Designing a minibinder around a phenylalanine on EthD

A phenylalanine sits on a helix of EthD, the ethyl tert-butyl ether degradation protein from Actinomycetes, offering a broad, nonpolar ring to anything that docks beside it. EthD is our target, and the starting design is a 79-residue minibinder modelled against this ring and the surface around it.

Target sequence: MPTKITAIFENPKSPEAFEAGHHEQIALAKKIPGVQRIESAKVWPKEDGSATPAYRVLDMYFTDYDAASRAVTTEEASAFVAKVFELATGGVRLLFTDVEEV

Starting binder sequence: SEEMRRMRELMRRIKEVARELLRMPGVSREMRLLARMIIPFGSEMARNMEEMAKDGRLPSNELLERLLEDLRRVREAAQ

All structures and effects here are computed, and none has been confirmed by experiment.

That phenylalanine is the target's F85, and the binder surrounds it with F41 from its second helix, P59 from a loop, and L63 and L67 from its third helix. Elsewhere on the second helix, L33, L34 and M37 cover a largely hydrophobic target patch that includes Y65, V72, L94 and F96. Each variant is compared with the parent sequence, meaning the best design so far, and every mutation is in the binder.

The first variant combines R29Y, E30L and F41S, and is strongly disfavored by the calculation. In the parent, R29 rests on the target's Y65, E30 on its F96, and F41 on its V81, A82 and F85. Serine cannot cover what a phenyl ring does, which may matter, but the variant has no reliable placement from which to read new contacts.

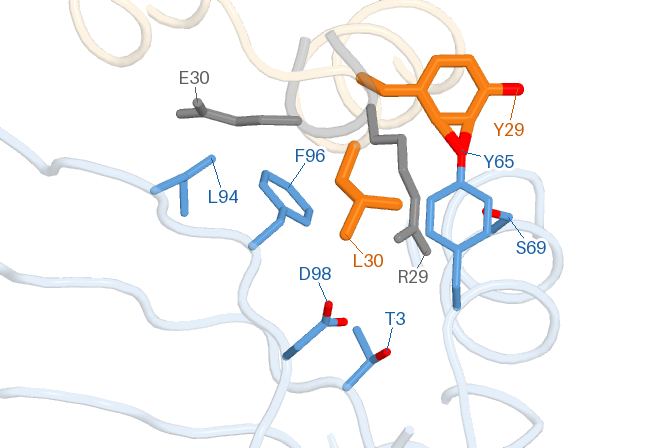
E30L and R29Y near the target's Y65, F96 and D98, with old side chains in gray, new ones in orange and target residues in blue. These views use one predicted model apiece and draw its polar contacts as dashes; only those that persist from model to model count as bonds in the text.

For L34F with L63I, the predicted effect is negative. The larger F34 keeps the target's F96 and reaches its L94. On the third helix, however, I63 loses the target's A88 and L67 comes away from F85, losses that may outweigh the gain.

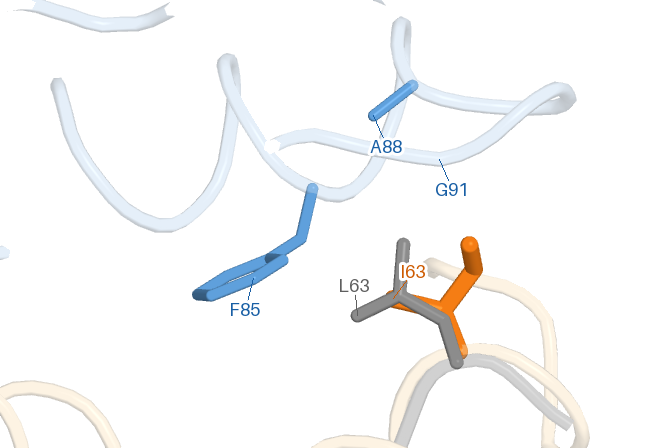
L63I beside the target's F85, A88 and G91.

R32Q and M37F together are heavily disfavored. R32 only grazes the target's Y65, whereas M37 lies among its V72, V81, L94 and F96. A rigid ring may fit poorly where flexible methionine sits, although the modelled complex is too uncertain to show this.

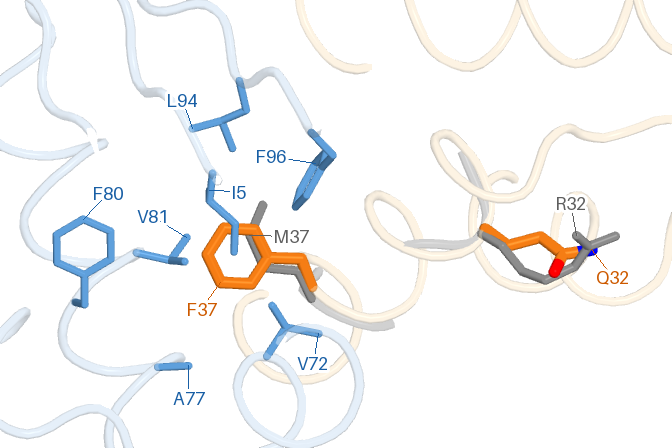
M37F and R32Q, with target residues including V72, V81, L94 and F96.

R36K, E44S and L64R have a large negative predicted effect, again without a dependable pose. The parent's R36 hydrogen bonds to the target's S69, E44 leans on its S78, and L64 has no lasting contact. Lysine keeps arginine's charge but lacks its broad hydrogen-bonding head, one possible cost among these changes.

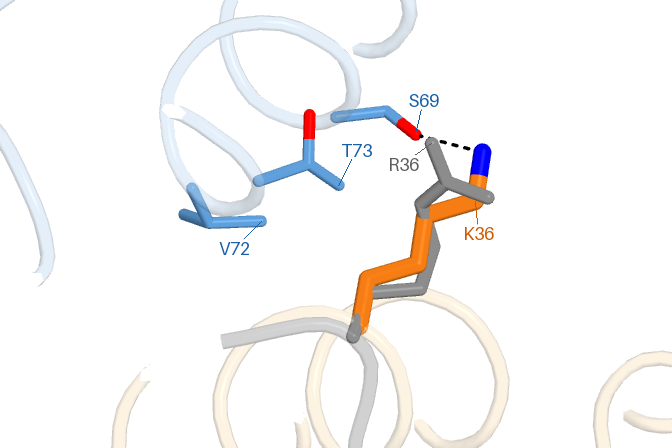
R36K next to the target's S69, V72 and T73.

L33M with E44Y is strongly favored by the calculation. M33 touches the same target residues as leucine: Y65, A68, S69, V72 and F96. Where E44 meets only the target's S78, Y44 lies along E75, S78, A79 and A82, and the binder's R47 gains a salt bridge to E75. Trading an acid for a ring near a target glutamate plausibly adds packing and eases repulsion, though neither mutation is tested alone. This variant becomes the parent sequence.

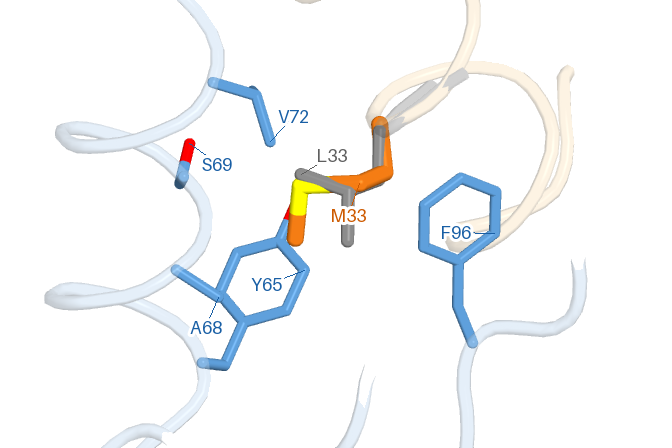
L33M among the target's Y65, A68, S69, V72 and F96.

L34G and R66D leave the prediction about level, so the parent stays. Glycine gives up most of leucine's contact with the target's F96, and D66 loses a glancing touch on its G91. The side chain at binder position 34 seems dispensable here.

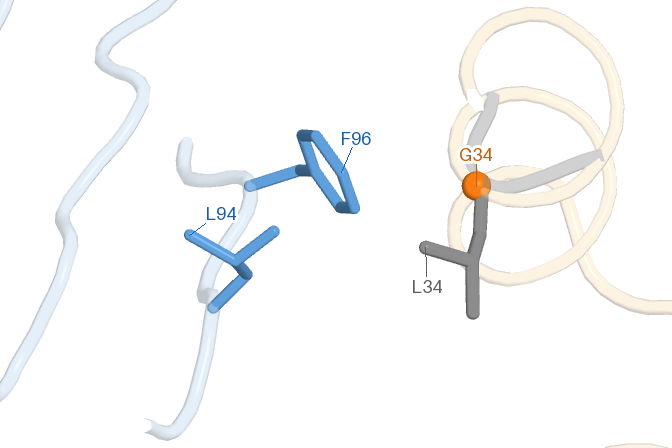
L34G opposite the target's L94 and F96.

The calculation is similarly indifferent to M37L with P59F, and neither is kept. L37 holds the target's V72 and V81 but not L94, while F59 meets F85 as proline does. The binder's F41 gains the target's S78 as Y44 loses A82. Another aliphatic side chain appears acceptable at position 37.

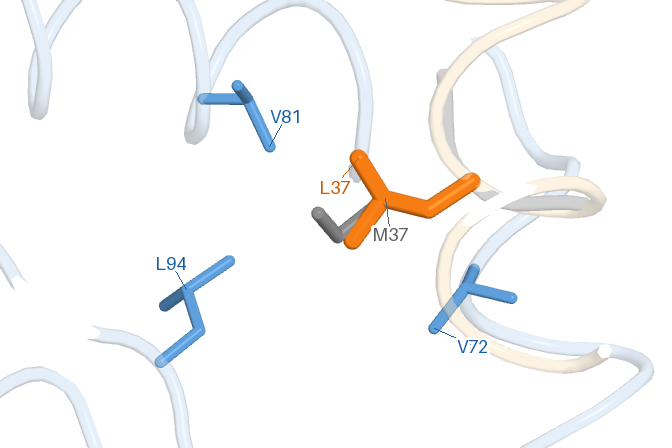
M37L with the target's V72, V81 and L94.

With P40H and Y44I, the predicted effect is strongly negative. H40 adds hydrogen bonds to the target backbone at T73 and T74, but I44 retains only S78 from tyrosine's footprint. The binder's R36 also loses its bond to the backbone of the target's S69, and R57 approaches the target's like-charged K83. The new hydrogen bonds apparently cannot offset the disruption.

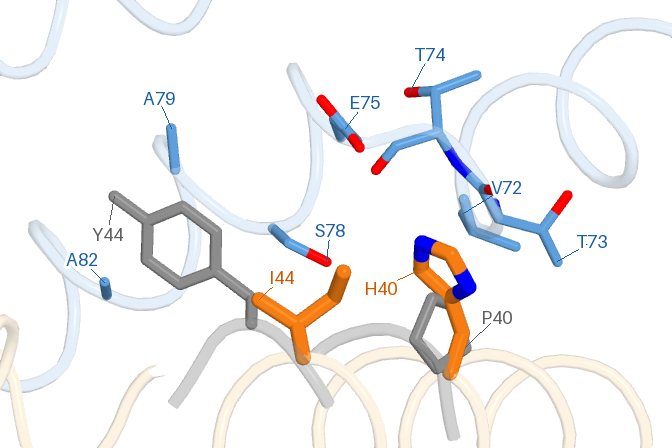
P40H and Y44I along the target's T73, T74, E75, S78 and A82.

R36Q, F41N and Y44V are sharply disfavored. Q36 still hydrogen bonds to the target's S69, but N41 and V44 each pack only against its S78, and the binder's R47 loses its salt bridge. Although the binder's M45 picks up the target's V81 and F85, that seems a poor substitute for the aromatic rings.

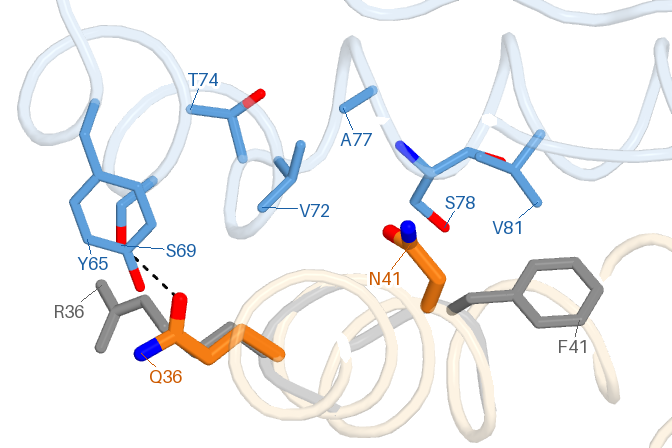
F41N and R36Q near the target's S69, V72, S78 and V81.

Combining R29I, Y44V and L63W gives a large negative predicted effect. The parent's R29 forms a salt bridge with the target's D98, which isoleucine cannot do. Valine is much smaller than Y44, and tryptophan may crowd the spot where L63 meets the target's F85 and A88. With no trustworthy pose, these remain guesses.

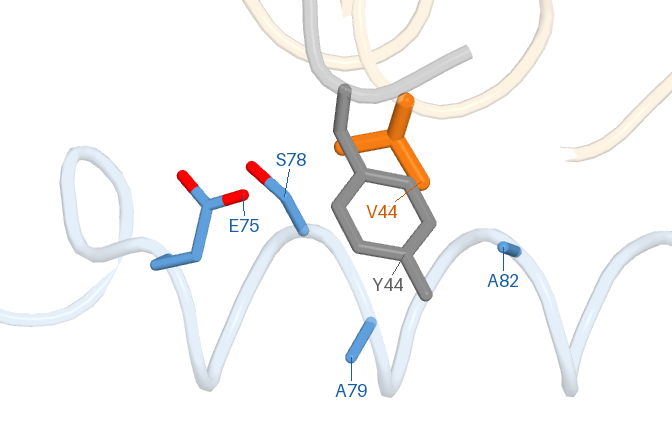
Y44V facing the target's E75, S78, A79 and A82.

R29M, F41Y and L67H come out roughly neutral and are not carried forward. M29 stays on the target's Y65 without the bridge to D98, suggesting that this charge pair is optional. Y41 reproduces phenylalanine's contacts, as a similar ring might, while the binder's H67 and I38 settle against the target's F85.

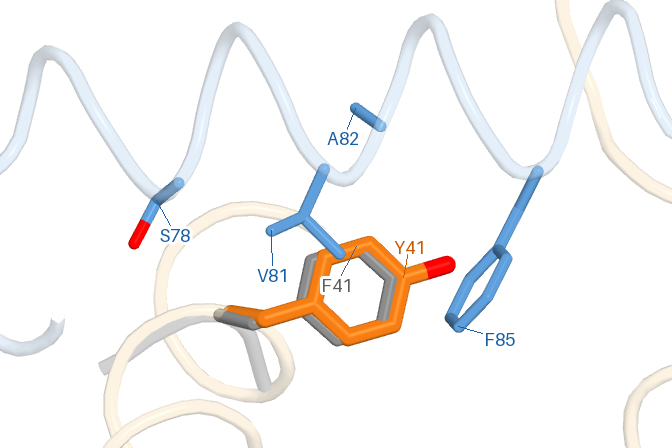
F41Y against the target's S78, V81, A82 and F85.

For E30G, L34F and L58G, the predicted effect is positive. G30 nearly lets go of the target's F96, while F34 spans both L94 and F96. In the loop, where L58 has no stable contact, G58 makes a backbone hydrogen bond to the target's E86. The binder's I38 also gains F85, although R36 and P40 each lose a hydrogen bond. Glycine may free the loop or make room for the ring, and since L34F also appears in a disfavored variant, context probably matters. All three mutations enter the parent sequence.

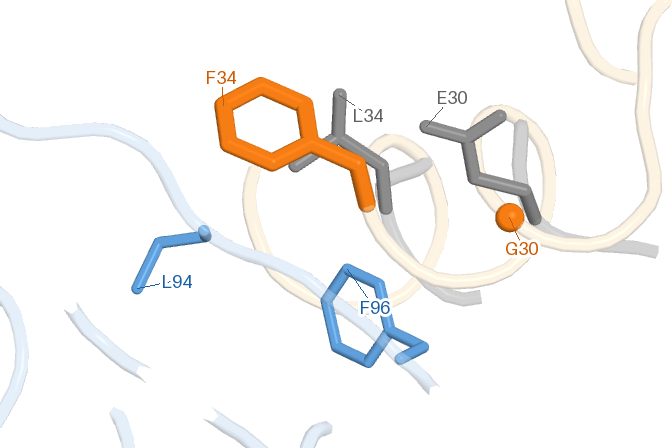
L34F and E30G beside the target's L94 and F96.

M33D with R47E is strongly disfavored. D33 hydrogen bonds to the target's Y65 but loses A68, S69 and V72, and E47 cannot pair with the target's E75. Placing a charge on a hydrophobic patch and reversing one half of a salt bridge are both likely to be costly.

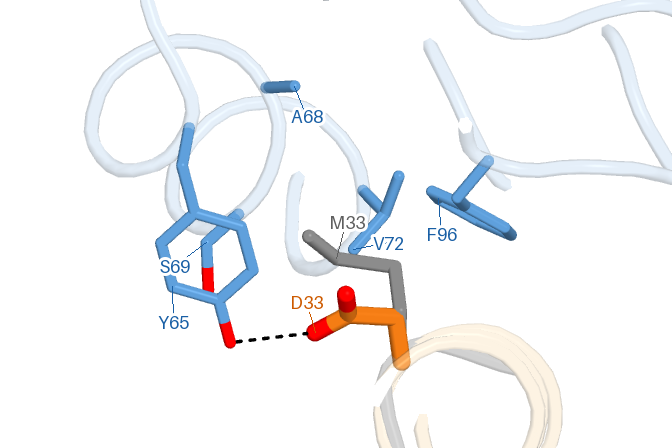
M33D amid the target's Y65, A68, S69, V72 and F96.

The predicted effect of G58N and L63W is large and negative. N58 loses the backbone bond to the target's E86, and W63 keeps F85 but not A88. The binder's P59 and L67 both leave F85, suggesting that the larger residues disturb how the loop and third helix wrap that ring.

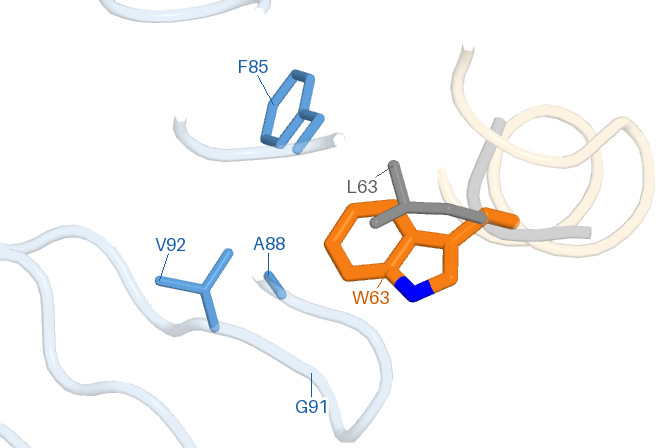
L63W near the target's F85, A88, G91 and V92.

R29V and F41M are disfavored by the calculation. V29 still meets the target's Y65, and M41 keeps all of phenylalanine's partners, so the contacts at these positions do not explain the result. Elsewhere the changes are mixed, with some gains but with the binder's M33 and M37 losing the target's A68 and L94, respectively.

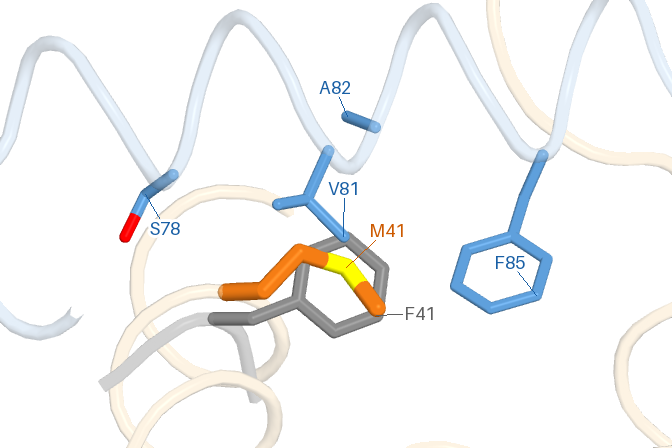
F41M alongside the target's S78, V81, A82 and F85.

Y44T, P59R and L67W have a strongly negative predicted effect. T44 reaches only the target's S78, and R59 leaves F85 to sit near the target's K13, positive charge beside positive charge. W67 stays on F85, but the binder's F41 and G58 lose their backbone hydrogen bonds. Both lost packing and repulsion could contribute.

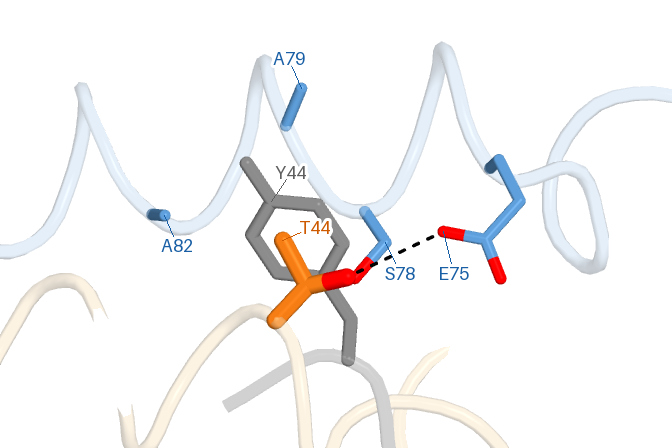
Y44T across from the target's E75, S78, A79 and A82.

F34M with L67V makes little difference to the calculation, and the parent is retained. M34 covers the target's L94 and F96 as the ring does, and V67 still touches its F85. Both positions seem to accept more than one nonpolar shape.

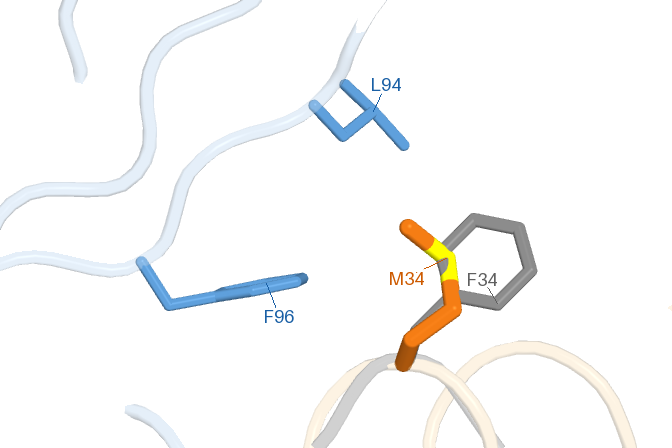
F34M next to the target's L94 and F96.

M33A and L63I are neither favored nor disfavored, and are set aside. A33 keeps only the target's F96 and I63 loses its A88, while the binder's P40 regains a backbone bond to S78 and Y44 regains A82. Those gains may compensate, but methionine's broad footprint at position 33 looks less important than its contacts suggest.

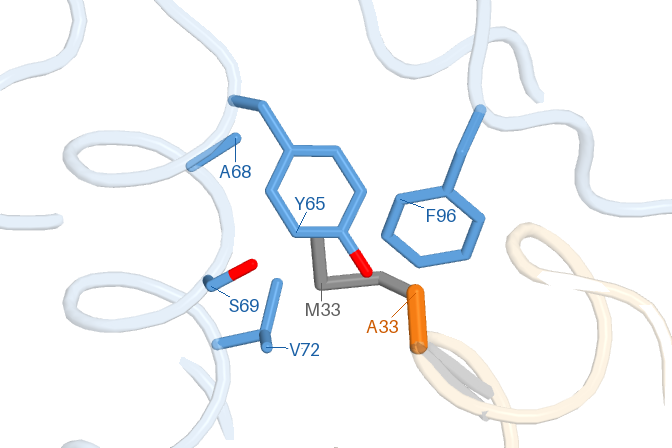
M33A with the target's Y65, A68, S69, V72 and F96.

M37Y, P59Y and L63M are heavily disfavored by the calculation. Y37 loses the target's L94, and although Y59 stays on F85, M63 only brushes it. The binder's F34 also comes off the target's L94 and F96, consistent with a bulky ring at 37 displacing its neighbors, though the other mutations may share responsibility.

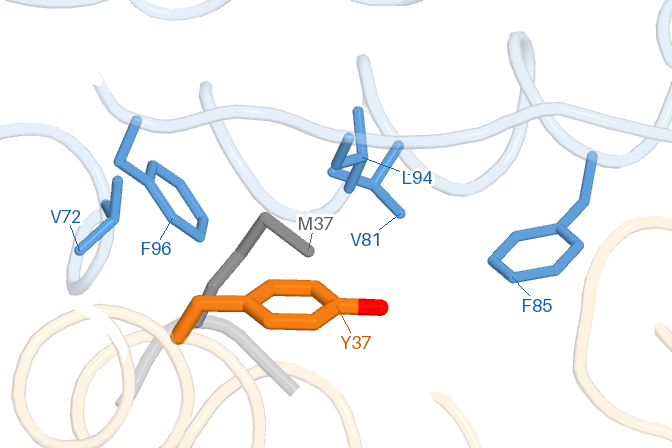
M37Y among the target's V72, V81, F85, L94 and F96.

The best design overall carries E30G, L33M, L34F, E44Y and L58G. The calculation strongly favors it over the start, and its interface is predicted with confidence.

Final binder sequence: SEEMRRMRELMRRIKEVARELLRMPGVSRGMRMFARMIIPFGSYMARNMEEMAKDGRGPSNELLERLLEDLRRVREAAQ

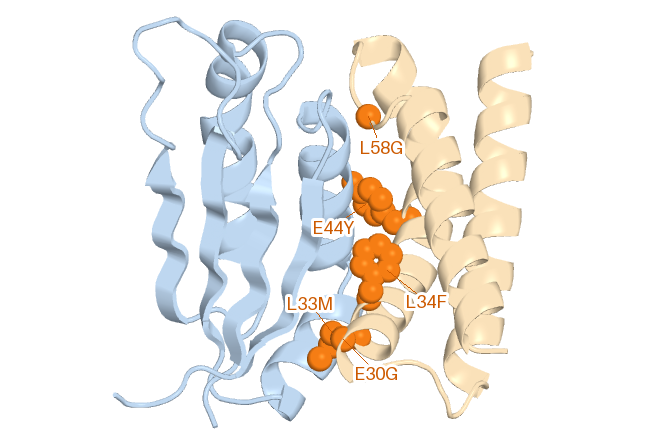
The whole final complex, with the target in pale blue, the binder in pale orange and side chains that differ from the start as orange spheres.

For this target, the predictions favor a binder helix with aromatic rings at positions 41 and 44: phenylalanine or tyrosine at 41 against the target's V81, A82 and F85, and tyrosine at 44 along its E75, S78 and A79. They favor methionine or leucine at 37 over the target's V72 and V81, and a nonpolar residue at 33, where size matters less. At the polar edges, the best design keeps arginines at 36 and 47 for the target's S69 and E75. Glycine at 58 offers its backbone to the target's E86, and leucine at 63 sits against F85 and A88, while binder positions 34 and 67 are more forgiving.

Because the mutations come in groups, the warnings are inferences too. The predictions weigh against small polar residues at 41, short side chains at 44, rings at 37, tryptophan at 63, acids at 33 and 47, and a positive charge at 59 near the target's K13.